Biochemist: How does a small binder grip a mostly helical surface that mixes aromatic rings with charged groups, which are costly to pull out of water? The target is an HTH marR-type domain-containing protein from Actinomycetes, and the binder is an 82-residue minibinder.

Target sequence: MRAHIPYLLAVASTVATRRVDEHLHHYDLTIRQHGLLTQLSHEPGLTMADLARQLGIARQSVHRLVDELVEADHVRRRPGADDRSRRLELTDTARYMLTRIDGPLTRVEADLLGDLDPDEVETLRELLQRVLAHATDDEAWLPAQ

Starting binder: MTLEELFELAGRKSQKFLDVIAEGGADAEDIDMGKKIEFMIQDVRNADSNDLEGKKIFLRILARLADEQTAKLRAKKAKNAN

A model of the two together, with the target as the first chain:
Amino acid sequence: MRAHIPYLLAVASTVATRRVDEHLHHYDLTIRQHGLLTQLSHEPGLTMADLARQLGIARQSVHRLVDELVEADHVRRRPGADDRSRRLELTDTARYMLTRIDGPLTRVEADLLGDLDPDEVETLRELLQRVLAHATDDEAWLPAQ
Amino acid sequence: MTLEELFELAGRKSQKFLDVIAEGGADAEDIDMGKKIEFMIQDVRNADSNDLEGKKIFLRILARLADEQTAKLRAKKAKNAN
């Protein structure tokens, strides 16, 4: 019997997370914190509701991640009527830190996907982005044009 | 402040935190934080980036973080002594 794709994704996520966490640890970041910062780098001004939808996690979890990142001076809140309307932005500190992390994570990606050629890697990326856009009902996962 | 002045500032604050750790009463999280701060300062020093302002901003944050960690550890030691 062939392994179902959700199972493959779960195992791949576990393997990838372990390797990424080794590098993120040096910057005092968790993979979820990095994911939130990444979403904001692609789309400034997201709300907590937007992030919960895009990341596929509970609003309470987003609230805690944002609080941690504000405390660390990686995220700032802009004025809004309530938590759902407050827009979030990266600080200059976070933007700089993301540039430092990019090299190590690109190397992790290359090592993890080393048996795939560049066309296969790009196809995998596109397919995962399409799956995520559909599953989260949010086109933010698709490449911007 | 110049980039070199900020490296010196962050280095001094980081060393102070390491000194307070060495006095005792630090837990594993304190020790780990000391290693993270040292790593991040060195990462800025080794960076190939032309982003002078980004480096300066990050070094200021690291200096503040080291000071905050030092104050937190000292407060914890004072509380445990009582």

Structural biologist: The structures and binding outcomes here all come from computation rather than measurement.

Biochemist: What does F58V, in the binder's helix 3, do?

Structural biologist: Computed binding goes down sharply from the start. F58 rests against target T93, Y96 and M97, whereas the valine design has no reliable bound arrangement. Valine is probably too short to cover that patch.

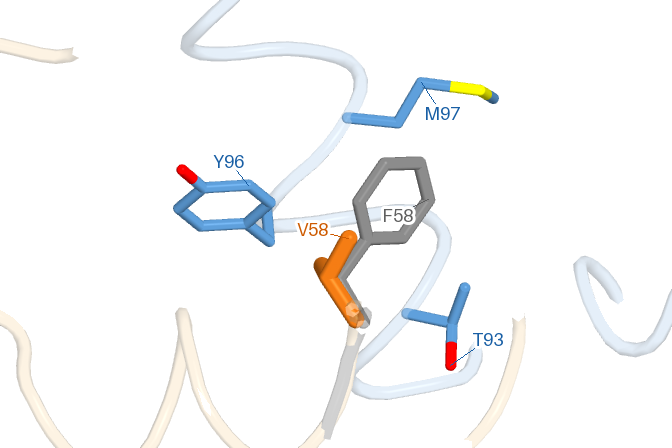
F58V laid onto the starting pose near target T93, Y96 and M97, with the old side chain gray, the new one orange and target residues blue. In every panel, a dashed line is a polar contact in that particular model; the text goes by what most predictions agree on, which may be fewer bonds.

Biochemist: And I57V, next door?

Structural biologist: It also scores far below the start. I57 touches target D92 and T93, and with valine the binder's placement becomes uncertain. Such sensitivity to one carbon suggests a fragile starting interface.

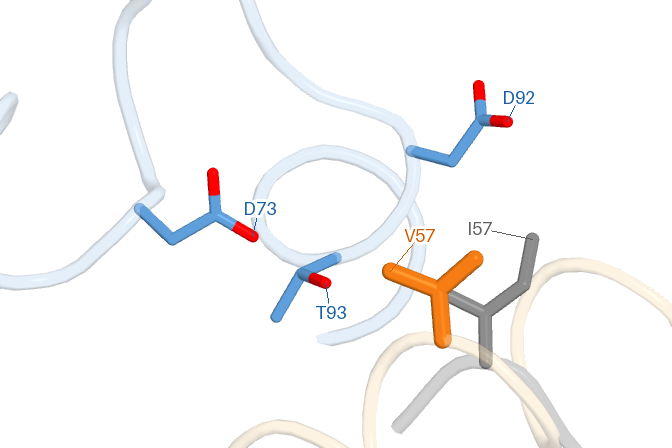
I57V with target D73, D92 and T93.

Biochemist: What about D48H, in a binder loop?

Structural biologist: That is a large predicted loss. D48 makes no lasting target contact, and the histidine design cannot be placed reliably, so contacts don't explain the result.

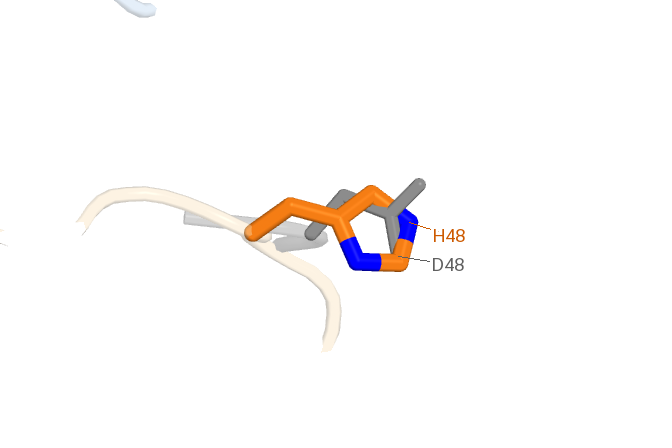
D48H, with no target residue close enough to show.

Biochemist: How does L65K, in helix 3, fare?

Structural biologist: It is expected to enhance affinity greatly, and this design replaces the start as the current lead. Leucine has no consistent partner on the target, while lysine forms a salt bridge with target D28. That loop aspartate already pairs with binder K36, and another positive charge plausibly secures the region.

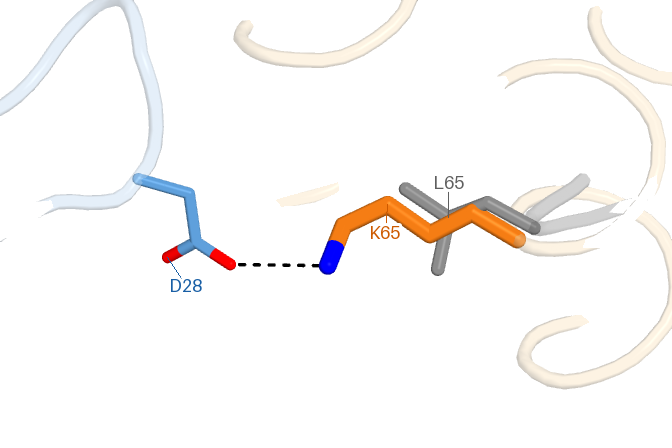
L65K with target D28.

Biochemist: With K65 kept, what does the loop mutation A47L do?

Structural biologist: It is predicted to be strongly deleterious. Alanine sits against target R100, but the leucine design finds no convincing fit. There may be room for only a small side chain here.

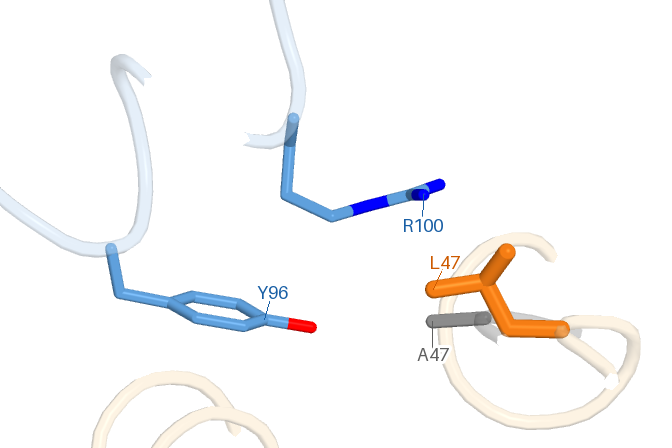
A47L with target Y96 and R100.

Biochemist: What happens to I57V with K65 present?

Structural biologist: Here it is predicted to be neutral, and the current lead keeps isoleucine. Valine preserves the contacts with target D92 and T93. Since the same mutation is costly in the starting design, K65 seems to give the interface enough margin to tolerate it.

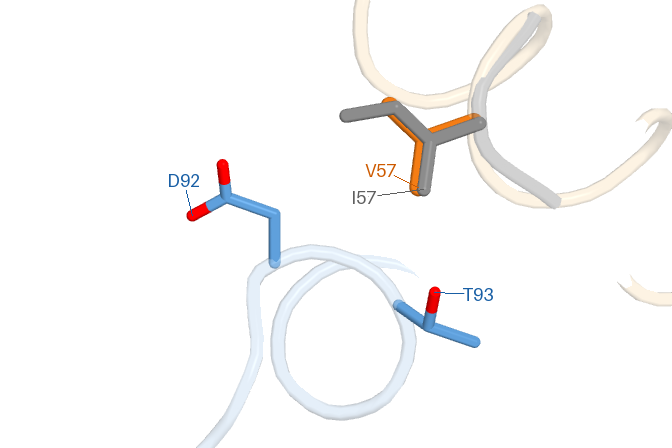
I57V with target D92 and T93.

Biochemist: And D51N, in the binder loop?

Structural biologist: Computed binding goes down. Aspartate only grazes target Y96, and asparagine lies more fully against it, but binder I61 loses contact with target T93. Removing the charge may shift the binder, improving one contact at another's expense.

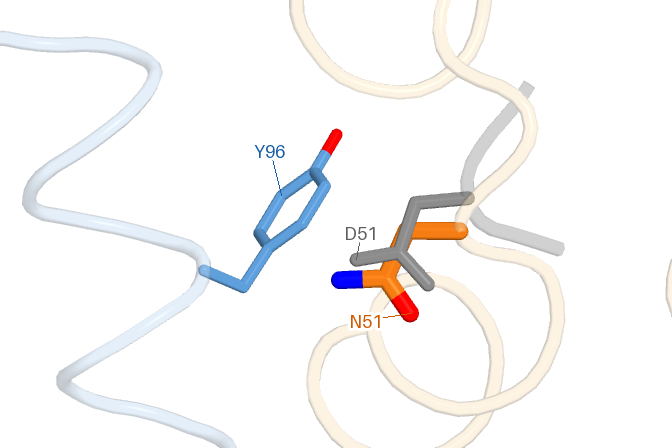
D51N with target Y96.

Biochemist: What does K36R do in helix 2?

Structural biologist: It is expected to reduce affinity greatly. K36 lies along target H25 and D28 and forms a salt bridge with the latter, while the arginine design yields no dependable complex. The charge is unchanged, so arginine's longer reach or broader tip may be the problem.

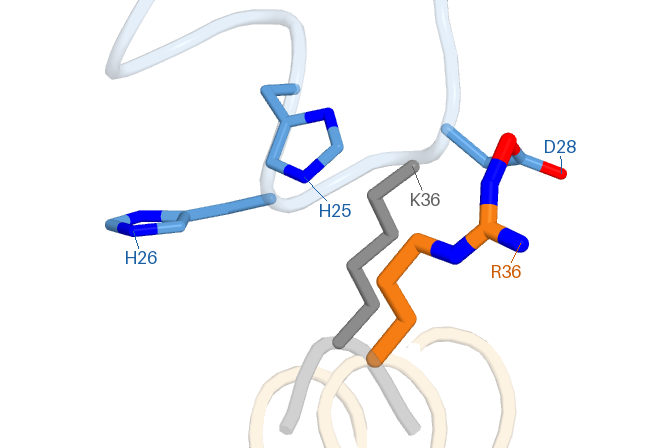
K36R with target H25, H26 and D28.

Biochemist: And F39I, a turn further along?

Structural biologist: That design scores far below the current lead. F39 nestles against target H26 and Y27, and with isoleucine the binding mode is unresolved. A flat ring likely suits those aromatic neighbours better than a branched chain does.

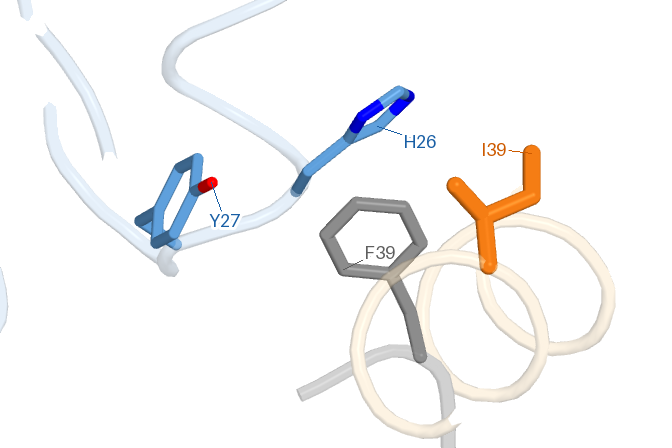
F39I with target H26 and Y27.

Biochemist: What about E68K, in helix 3?

Structural biologist: Computed binding goes up, so K68 joins K65 in the current lead. Glutamate has no persistent target contact, whereas lysine makes a salt bridge with target E71. Reversing the charge probably turns repulsion near this acidic patch into attraction.

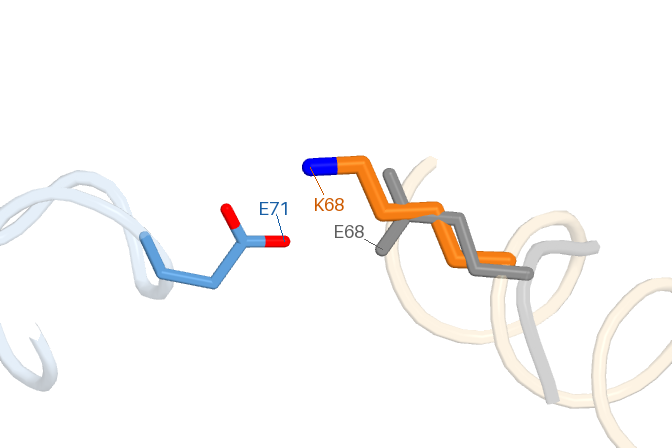
E68K with target E71.

Biochemist: How does F58L fare in that background?

Structural biologist: It brings a large predicted loss. In place of the ring's contacts with target T93, Y96 and M97, there is no trustworthy bound model. Neither leucine nor valine substitutes, which suggests that the patch needs the ring's breadth as well as its hydrophobicity.

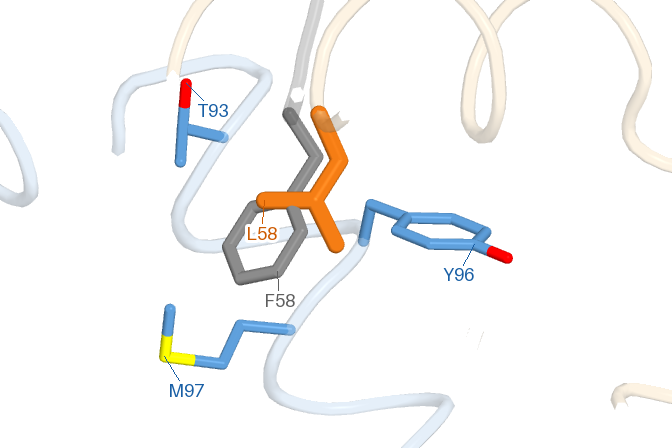
F58L with target T93, Y96 and M97.

Biochemist: And M40V, in helix 2?

Structural biologist: Computed binding goes down steeply. Methionine leans on target Y27, and the valine design has no well-defined position on the target. Valine may fall short of the tyrosine, and branching near the backbone also suits a helix less well.

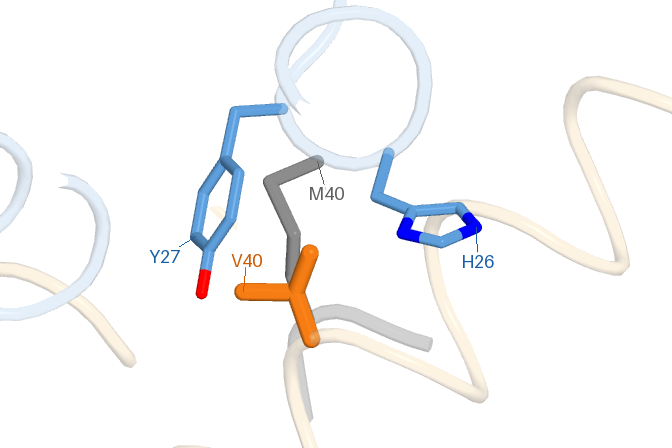
M40V with target H26 and Y27.

Biochemist: What does F39M do beside it?

Structural biologist: It is predicted to be highly deleterious. Without the phenyl ring against target H26 and Y27, the binder's placement is again doubtful. Methionine is flexible and unbranched, so the missing ring is the likeliest explanation for both mutations here.

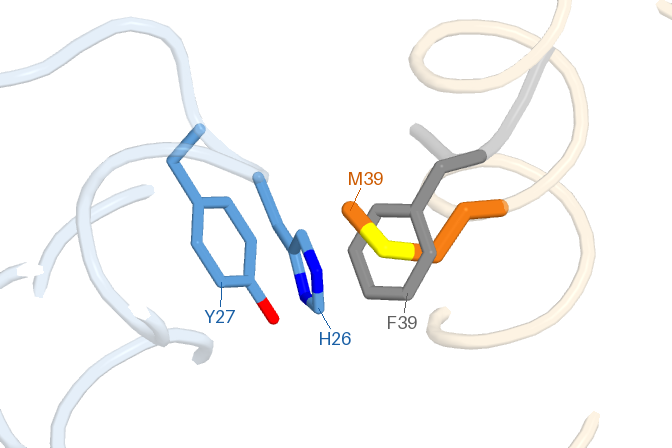
F39M with target H26 and Y27.

Biochemist: And I61W, in helix 3?

Structural biologist: That is a predicted gain, and W61 enters the current lead. Isoleucine's contacts at the start are target D73 and T93. Tryptophan covers those, reaches target H74 and M97, and hydrogen-bonds to the backbone of target A72. Its broad ring with an NH donor seems suited to this partly polar surface. Elsewhere, binder D32 settles against target H25, while binder K68 loses its salt bridge with target E71.

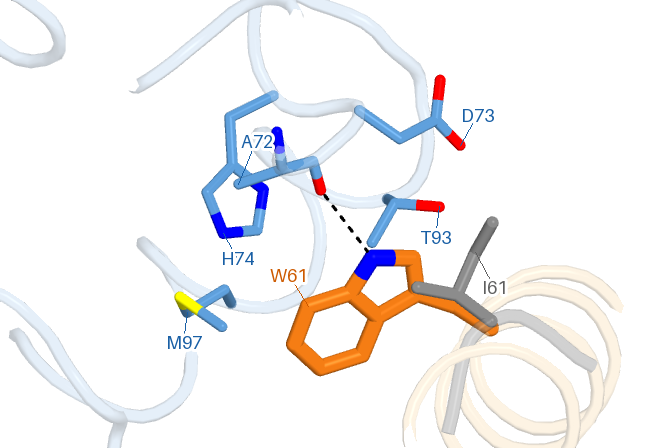
I61W with target A72, D73, H74, T93 and M97.

Biochemist: What does W61S then do?

Structural biologist: Computed binding is about unchanged, and the current lead keeps tryptophan. Serine touches only target T93, but binder K68 regains its salt bridge with target E71 and hydrogen-bonds to that residue's backbone. These interactions may offset the loss of the ring.

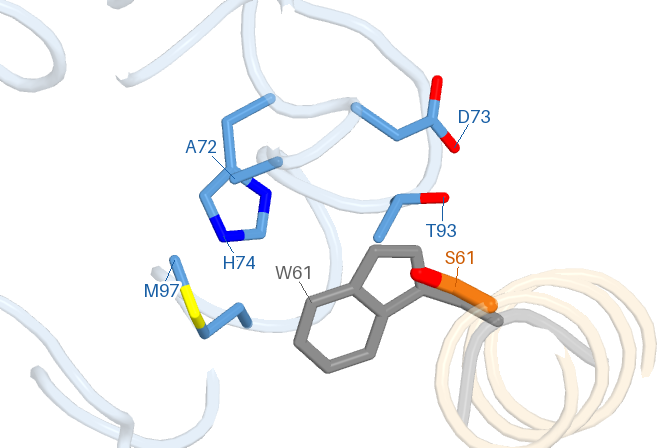
W61S with target A72, D73, H74, T93 and M97.

Biochemist: What about D43S, in helix 2?

Structural biologist: It scores below the current lead. Aspartate presses against target Y27, hydrogen-bonds to it and forms a salt bridge with target R100. Serine hydrogen-bonds to both, and its backbone also bonds to R100, but the charge pairing and the packing on Y27 disappear. Binder W61 also loses touch with target M97. Neutral hydrogen bonds apparently don't make up the difference.

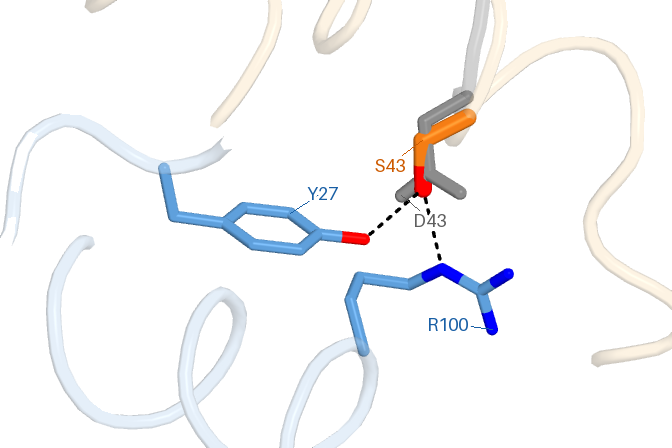
D43S with target Y27 and R100.

Biochemist: Which design ranks highest overall?

Structural biologist: The one carrying I61W, L65K and E68K, which scores far above the start and has a confidently predicted interface. In that model, binder M33 also touches target D28, and binder R64 forms a salt bridge with target D73. Binder K68 has no steady partner.

Final binder: MTLEELFELAGRKSQKFLDVIAEGGADAEDIDMGKKIEFMIQDVRNADSNDLEGKKIFLRWLARKADKQTAKLRAKKAKNAN

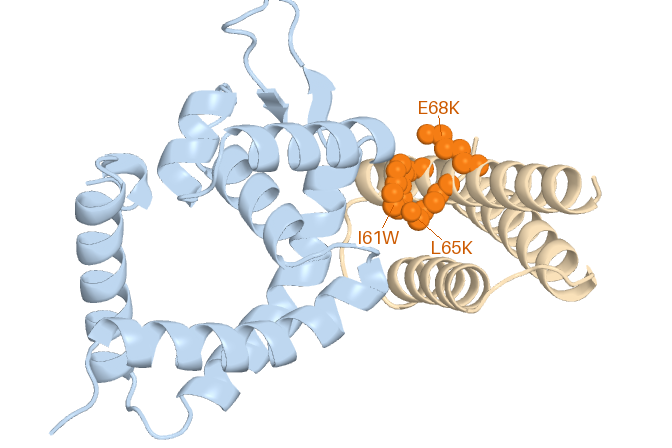
The whole final complex, with the target pale blue, the binder pale orange and side chains that differ from the start as orange spheres.

Biochemist: So what does this target want from a binder?

Structural biologist: The predictions favor an aromatic core with matched charges around it. Binder F39 and the long, flexible M40 cover target Y27, with F39 also on H26, while binder F58 spans target T93, Y96 and M97. Around them, binder lysines at 36 and 65 meet target D28, and binder D43 pairs with target R100. Lysine is preferred to glutamate at binder position 68, near target E71. At binder position 61, tryptophan ranks above isoleucine, though serine does about as well as tryptophan with K68 present.

The predictions argue against swapping either interface phenylalanine for an aliphatic residue, shortening M40, enlarging A47, putting arginine at 36, or removing the binder's negative charges at 43, 48 and 51. Isoleucine is the safer choice at binder position 57, since valine appears tolerable only when the rest of the interface is well anchored.